Client: Which surface of the target does this nanobody cover? The target is an ATPase with chaperone activity from Pseudorhodoferax, possibly just one domain of it.

Target: MEDPNQTIIPAAFMALYSANGRPTATRAHVEARHDLCEDMAAQMTTLCDSLEHRHDLSKEEVLRRCWMGLLQDGSGVEPPEANWVVARTAELLEWPQPAFLQPAA

Starting nanobody: EVQLVESGGGLVQPGGSLTLSCAASGFISGLDPLAWYRQAPGKKRELVAAIVLNVYTEYMDSVKGRFTISRDNAKNSVYLQMNSLRAEDTAVYYCARLDIRDFSVLSWGQGTLVTVSS

The two are predicted to dock like this:
């Protein structure tokens, strides 16, 4: 029986810490980064709701501004993590995934 | 516990400029709004400017175009550039960290006095 308290890390987040099919960081490190990023995404849902209503911005524009803020030095996350946080925020809000995070065709 | 320390206050002539700085000790999330408030004698403390994630700013109407808030997350610092100062800008200015959910103040600085006088 698996431990019911074991942390589940999404494959998309694990991929940030993988190269050539191999981990680039310890499990404990990835778990800590995922906890931080998940918490930031949860807090960002509140911010995004507030910004959309207070400033009458589109959902994508709100997400784009938050994403640009996370990319600045000192935000607490690395650029690939910022992409994940914004995507996760959109998911939690049930907002469309923003076009600026999609790979070019 | 986050501690906020303001500096840069002083005496300045009308039309002059002044830069206020606020350094934080301890962790501040980039998602936490940072703000400047002011309180003139006999008046309520009022929000002057707020900034979130270095990309989202709000200003009280009377300071728009004259004051600029900015933050440097790497230095845990927030700044208020005040231009075209007027006598009515005379107040104690406070740095604050806010809760993103309701904009309540989580931490106050001790204040720095700005006097605009001839």
């Amino acid at each position: 029986m698996e431990d019911p308290n074991q942390t589940i890390i999404p494959a998309a987040f694990m991929a940030l810490y993988s190269a050539n099919g191999r981990p680039t960081a310890t499990r404990a490190h990835v778990e800590a980064r995922h906890d931080l990023c998940e918490d930031m995404a949860a807090q960002m849902t509140t911010l995004c709701d507030s910004l959309e209503h207070r400033h009458d911005l589109s959902k994508e524009e709100v997400l784009r501004r938050c994403w640009m803020g996370l990319l600045q030095d000192g935000s607490g996350v690395e650029p690939p993590e910022a992409n994940w946080v914004v995507a996760r925020t959109a998911e939690l809000l049930e907002w469309p995934q923003p076009a600026f995070l999609q790979p070019a065709a | 516990e986050v501690q906020l320390v303001e500096s840069g206050g002083g005496l300045v002539q009308p039309g002059g400029s002044l830069t206020l700085s606020c350094a934080a000790s301890g962790f501040i999330s980039g998602l936490d709004p940072l703000a400047w408030y002011r309180q003139a004698p006999g008046k309520k403390r009022e929000l002057v400017a707020a900034i979130v994630l270095n990309v989202y700013t709000e200003y009280m109407d009377s300071v728009k175009g004259r004051f600029t808030i900015s933050r440097d997350n790497a230095k845990n610092s927030v700044y208020l550039q005040m231009n075209s100062l007027r006598a009515e800008d005379t107040a104690v200015y406070y740095c604050a960290r806010l809760d993103i959910r309701d904009f309540s103040v989580l931490s106050w600085g001790q204040g720095t006095l700005v006097t605009v006088s001839s």

Consultant: It covers a largely helical face and adjoining loops, where leucines and methionines lie among polar and charged residues. All structures and outcomes here are computed predictions, not measurements. Numbering runs sequentially along each chain, without an antibody scheme.

Client: Take each candidate against the best design so far, beginning with V52M.

Consultant: The binder's Val52, in CDR2, rests against target Leu47. Methionine brings a large predicted loss. No reliable pose emerges, perhaps because the longer side chain lacks room.

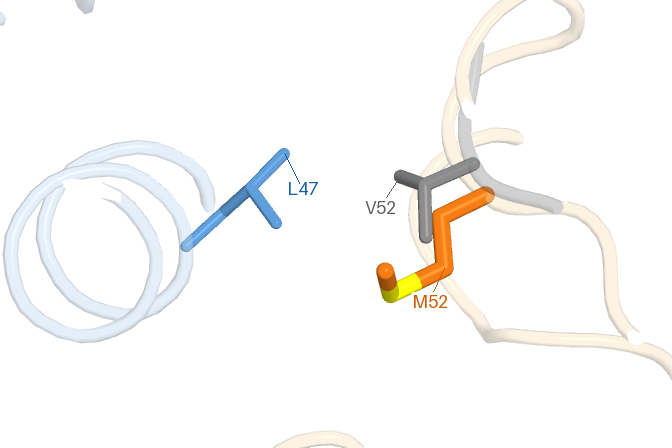
V52M beside target Leu47, with the old side chain gray, the new one orange and target residues blue. Here and below, any dashes link polar atoms that lie close in one sampled model; a bond that most other predictions lack is treated as absent in the text.

Client: What about V55Y?

Consultant: Val55, also in CDR2, lies against target Arg65. This candidate underperforms in silico and cannot be placed with confidence. The ring may be too bulky.

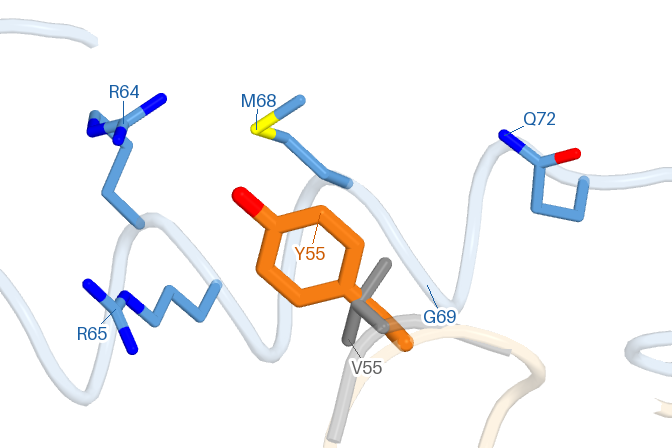
V55Y with target Arg65, Met68 and Gly69.

Client: And Y56T?

Consultant: CDR2's Tyr56 touches target Leu51 and His55 and hydrogen-bonds to the latter. Threonine is predicted to be harmless but no better, so tyrosine stays. It only grazes target Arg65, suggesting that tyrosine's contacts bring little net benefit.

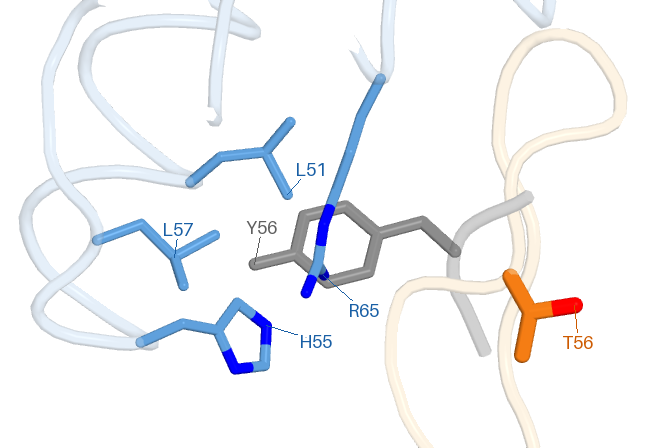
Y56T with target Leu51, His55 and Arg65.

Client: How do L53Y and V55I fare together?

Consultant: In CDR2, Leu53 covers target Gly69, while Val55 meets target Arg65. The pair gives a predicted loss, with no dependable pose. Crowding is plausible, but neither substitution can be blamed alone.

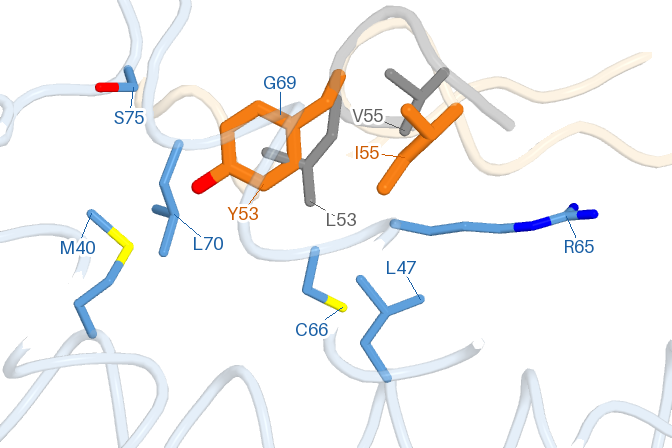
L53Y and V55I with target Arg65, Cys66 and Gly69.

Client: What does Y56K do?

Consultant: It replaces the ring beside target Leu51 and His55 with lysine, and is predicted to be very harmful. The binder's placement becomes uncertain. A positive charge probably suits neither that leucine nor the target's nearby arginines.

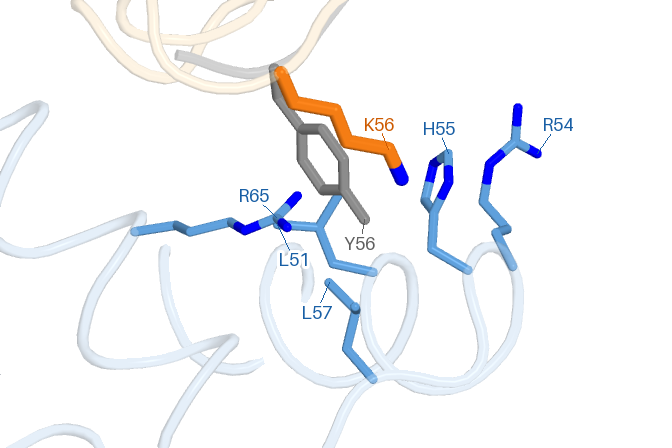
Y56K laid onto the earlier design's pose, with target Leu51, Arg54 and Arg65.

Client: And V55T with I100L?

Consultant: The binder's Val55 contacts target Arg65, and Ile100, in CDR3, contacts target Leu47. This candidate outperforms the start in silico, and both substitutions carry forward.

Thr55 hydrogen-bonds to the backbone of target Arg65 and nestles against that residue and Met68. Leu100 meets target Thr46, the backbones of binder Leu100 and Arg101 bond to target Ser50, and binder Phe103 reaches target Arg54. Threonine adds a hydroxyl while keeping valine's shape, which may help, though the credit cannot be divided.

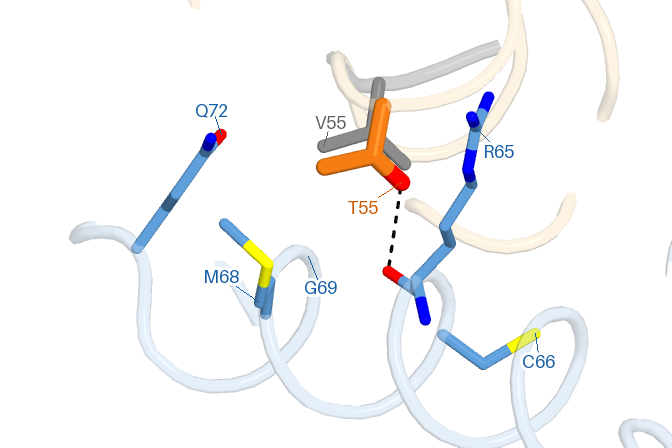
V55T with target Arg65 and Met68.

Client: How does V52W compare with that design?

Consultant: Tryptophan replaces the valine beside target Leu47 and underperforms badly in silico. As with methionine, there is no convincing pose, which suggests a tight space.

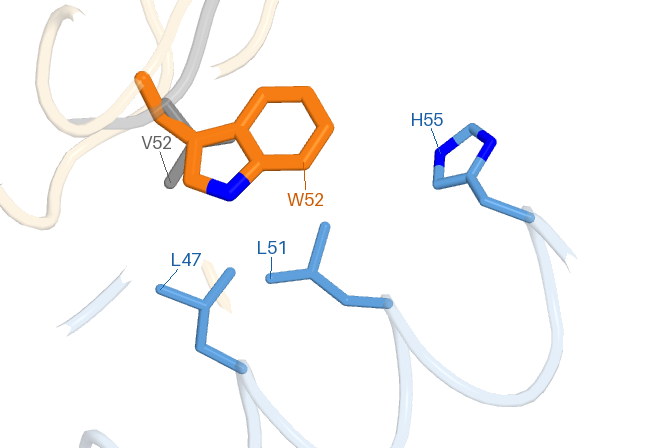
V52W with target Leu47, Leu51 and His55.

Client: What happens with L31K?

Consultant: Leu31, in CDR1, sits against target Gln43, Met44 and Leu47. The predicted loss is large. Lysine merely brushes Gln43, and the pose shifts: binder Leu53 leaves target Cys66 and Gly69 for Gln43, and binder Asn54 loses its hydrogen bond to target Gln72. This greasy patch probably resists burying a charge.

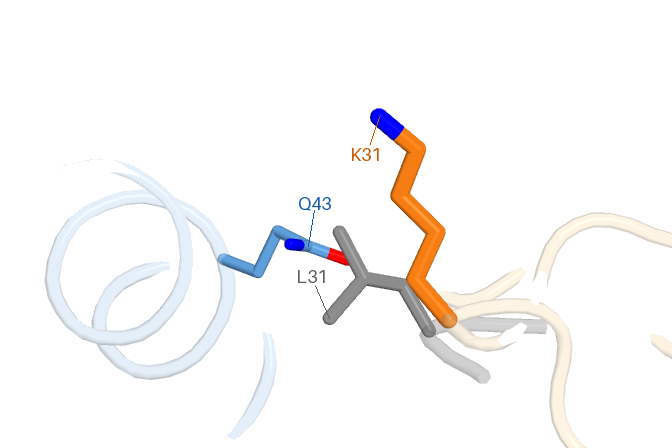
L31K near target Gln43, with the old binder laid onto the new pose.

Client: And L31N with Y56L?

Consultant: The binder's Leu31 covers that same patch, while its Tyr56 now touches target Leu51, His55 and Leu57. Together the substitutions are predicted to be very harmful, leaving no trustworthy pose. Lost hydrophobic contact at position 31 could contribute, but its effect is not isolated.

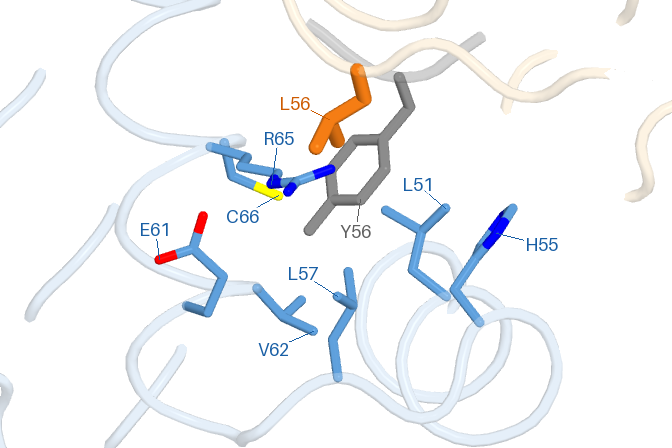
Y56L with target Leu51, His55 and Leu57.

Client: What about L53M?

Consultant: The binder's Leu53 lies over target Cys66 and Gly69. Methionine performs about equally in silico and is not kept. It also reaches target Met44 and Leu70, so extra contacts need not mean improvement.

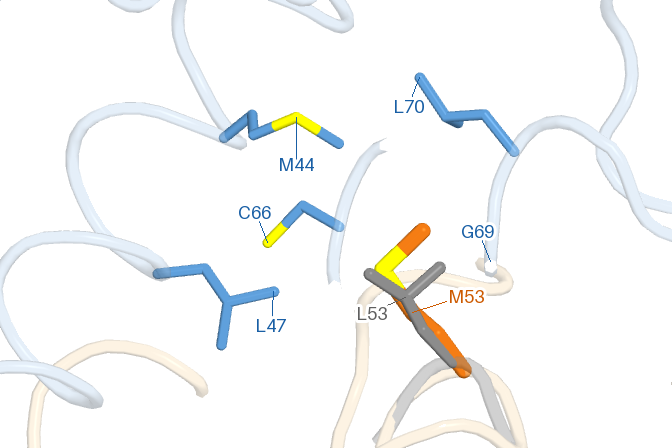
L53M with target Met44, Cys66, Gly69 and Leu70.

Client: And L100A?

Consultant: The binder's Leu100 touches target Thr46 and bonds through its backbone to target Ser50. Alanine is predicted to be harmless, without a gain, so leucine stays. The backbone bond survives, alanine meets target Leu47, and binder Ser29 hydrogen-bonds to target Gln43. A large side chain seems dispensable here.

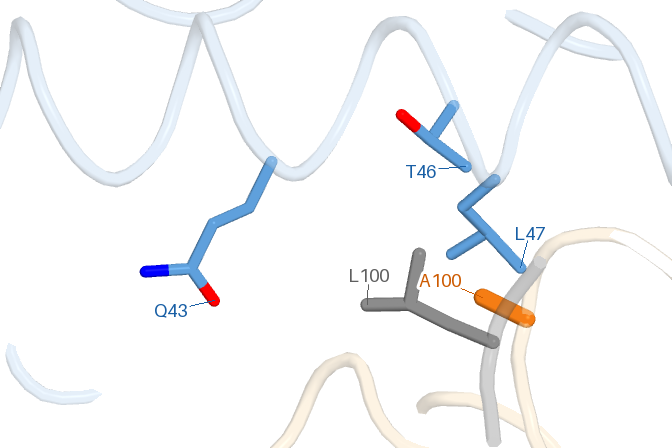
L100A with target Gln43, Thr46 and Leu47.

Client: How does G30V fare?

Consultant: Gly30, in CDR1, has no consistent contact with the target. Valine yields a large predicted gain and joins the best design so far. It rests on Ser75 in a target loop, perhaps filling empty space while making CDR1 less flexible.

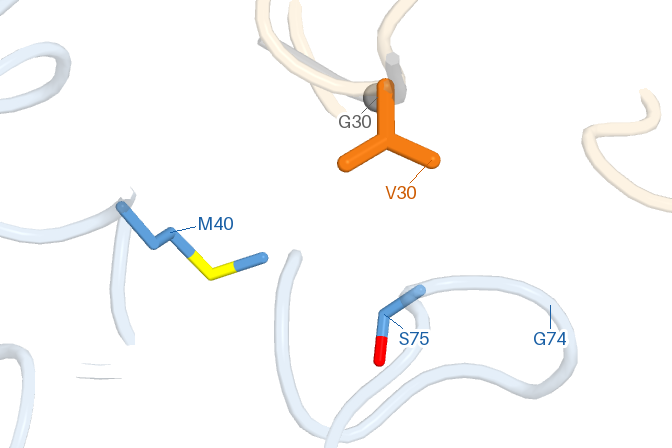
G30V with target Met40, Gly74 and Ser75.

Client: What does T55N do?

Consultant: The binder's Thr55 bonds to target Arg65's backbone and touches both Arg65 and Met68. Asparagine underperforms in silico. It keeps the bond and the Arg65 contact but loses Met68, suggesting that threonine's compact, branched shape matters too.

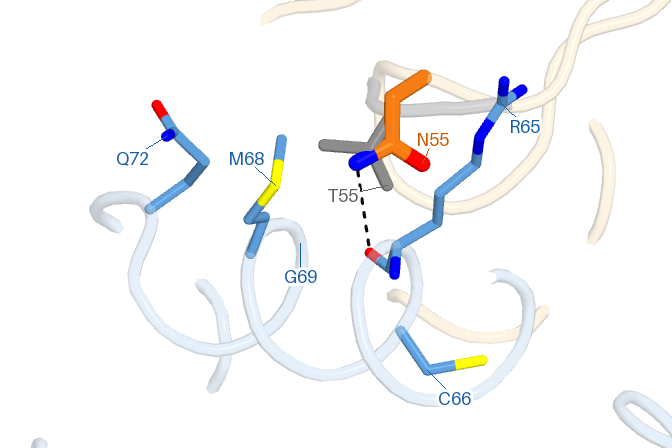
T55N with target Arg65 and Met68.

Client: And Y56F?

Consultant: This removes the hydroxyl from the ring against target Leu51, His55 and Leu57. It is predicted to be helpful and carries forward. Phenylalanine keeps those neighbours and adds target Val62, Arg65 and Cys66. Binder Leu31 gains target Met40 and binder Val52 gains target Leu51, although binder Leu100 loses its bond to target Ser50. Without the hydroxyl, the ring probably settles better into a mostly nonpolar pocket.

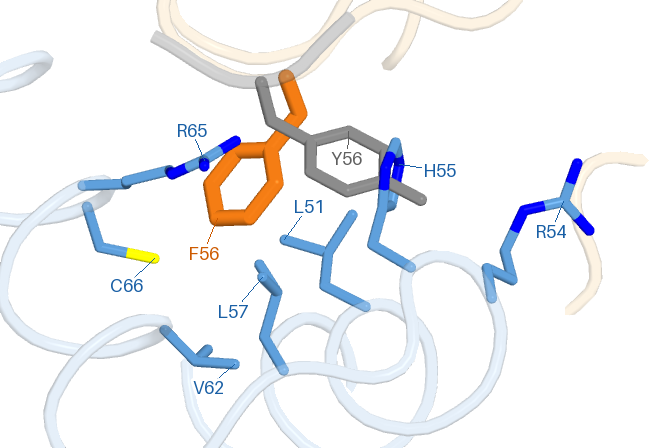
Y56F with target Leu51, His55, Leu57, Val62, Arg65 and Cys66.

Client: What about T55V with F103W?

Consultant: The binder's Thr55 bonds to target Arg65's backbone, and CDR3's Phe103 leans on target Leu47 and Arg54. The result is a predicted loss. Valine touches target Arg65, Met68 and Gly69 but cannot make that bond. Tryptophan trades target Leu47 for Leu51 and hydrogen-bonds to target Ser50. Either substitution could be responsible.

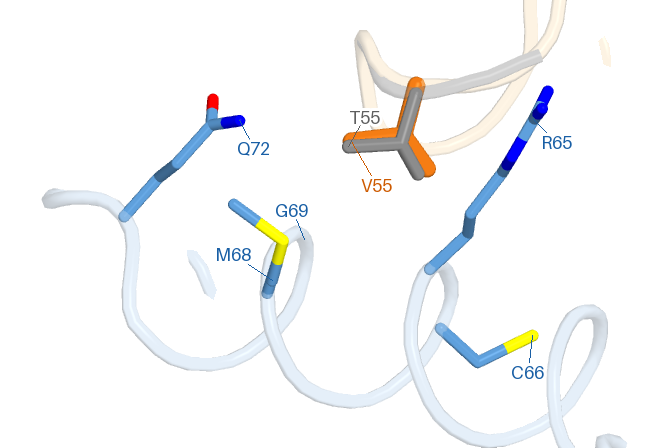
T55V with target Arg65, Met68 and Gly69.

Client: How does L53W compare?

Consultant: Tryptophan replaces the leucine over target Cys66 and Gly69, and is predicted to be harmful. It adds target Leu47 and Leu70, but binder Asn54 loses its bond to target Gln72, and binder Phe103 leaves target Leu47. The bulky ring may displace other parts of the interface.

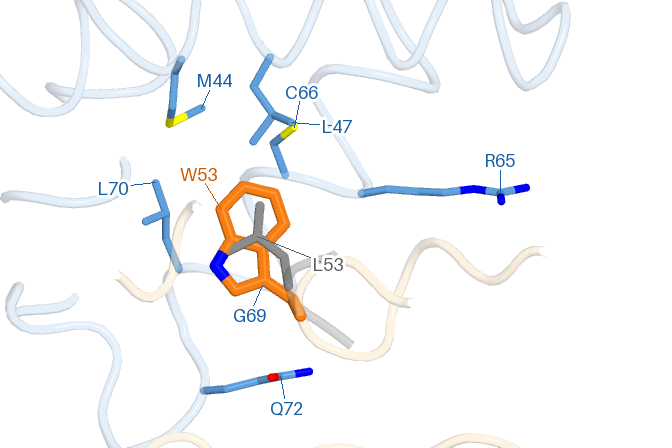
L53W with target Leu47, Cys66, Gly69 and Leu70.

Client: And L31I?

Consultant: The binder's Leu31 now spans target Met40, Gln43, Met44 and Leu47. The prediction is essentially unchanged, so leucine remains. Isoleucine keeps all but Met40, and binder Leu100 regains its bond to target Ser50. A similar hydrophobic side chain apparently suffices.

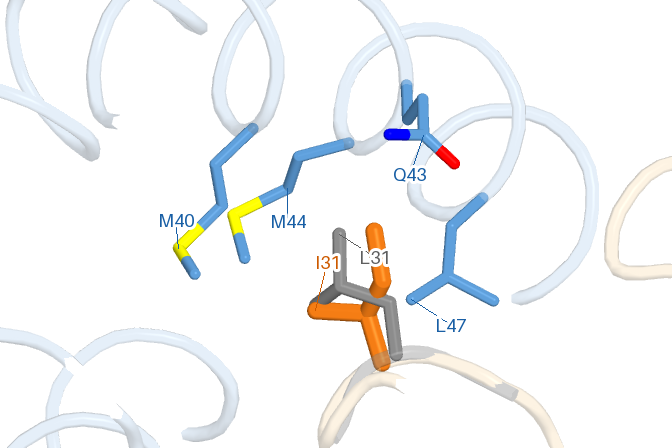
L31I with target Met40, Gln43, Met44 and Leu47.

Client: What happens with F56R?

Consultant: The binder's Phe56 occupies the pocket around target Leu51, Leu57 and Val62. Arginine underperforms severely in silico. It touches target Leu47 and Leu51 and bonds to Ser50, but sits near the like charge of target Arg54, while binder Thr55 loses its hydrogen bond. Repulsion and lost packing are likely causes.

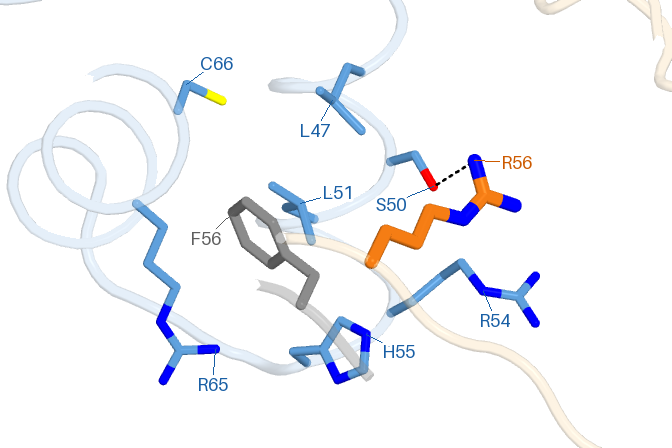
F56R with target Leu47, Ser50, Leu51 and Arg54.

Client: Which design ranks highest overall?

Consultant: The one carrying G30V, V55T, Y56F and I100L, a large predicted gain over the start with a confidently modelled interface.

Its sequence: EVQLVESGGGLVQPGGSLTLSCAASGFISVLDPLAWYRQAPGKKRELVAAIVLNTFTEYMDSVKGRFTISRDNAKNSVYLQMNSLRAEDTAVYYCARLDLRDFSVLSWGQGTLVTVSS

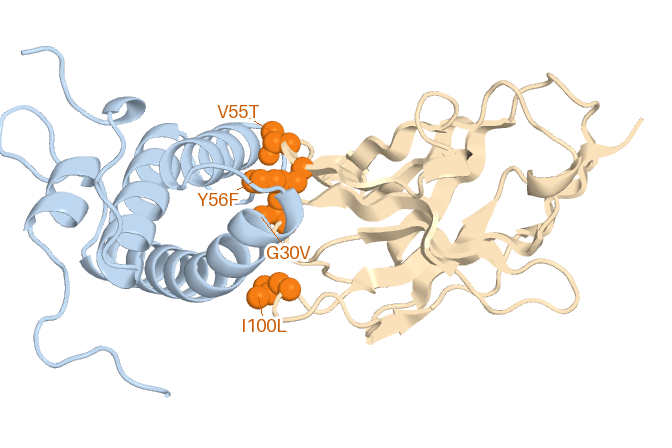
The whole final complex, target pale blue and binder pale orange, with side chains that differ from the start as orange spheres.

Client: So what does this target want from a binder?

Consultant: The predictions favor closely fitted hydrophobic side chains in CDR1 and CDR2: valine at 30 against target Ser75, leucine or isoleucine at 31 over target Met44 and Leu47, a small valine at 52, leucine or methionine at 53, and phenylalanine at 56 in the pocket by target Leu51.

Around these, the favored design makes polar links from binder Thr55 to target Arg65's backbone, from binder Asn54 to target Gln72, and from binder Glu58 to target Arg54 and His55, though no candidate varies 54 or 58. CDR3 covers target Thr46, Leu47 and Arg54, with leucine or alanine tolerated at 100.

The predictions argue against longer or bulkier side chains at binder position 52, large aromatics at 53 or 55, asparagine at 55, and positive charge at 31 or 56.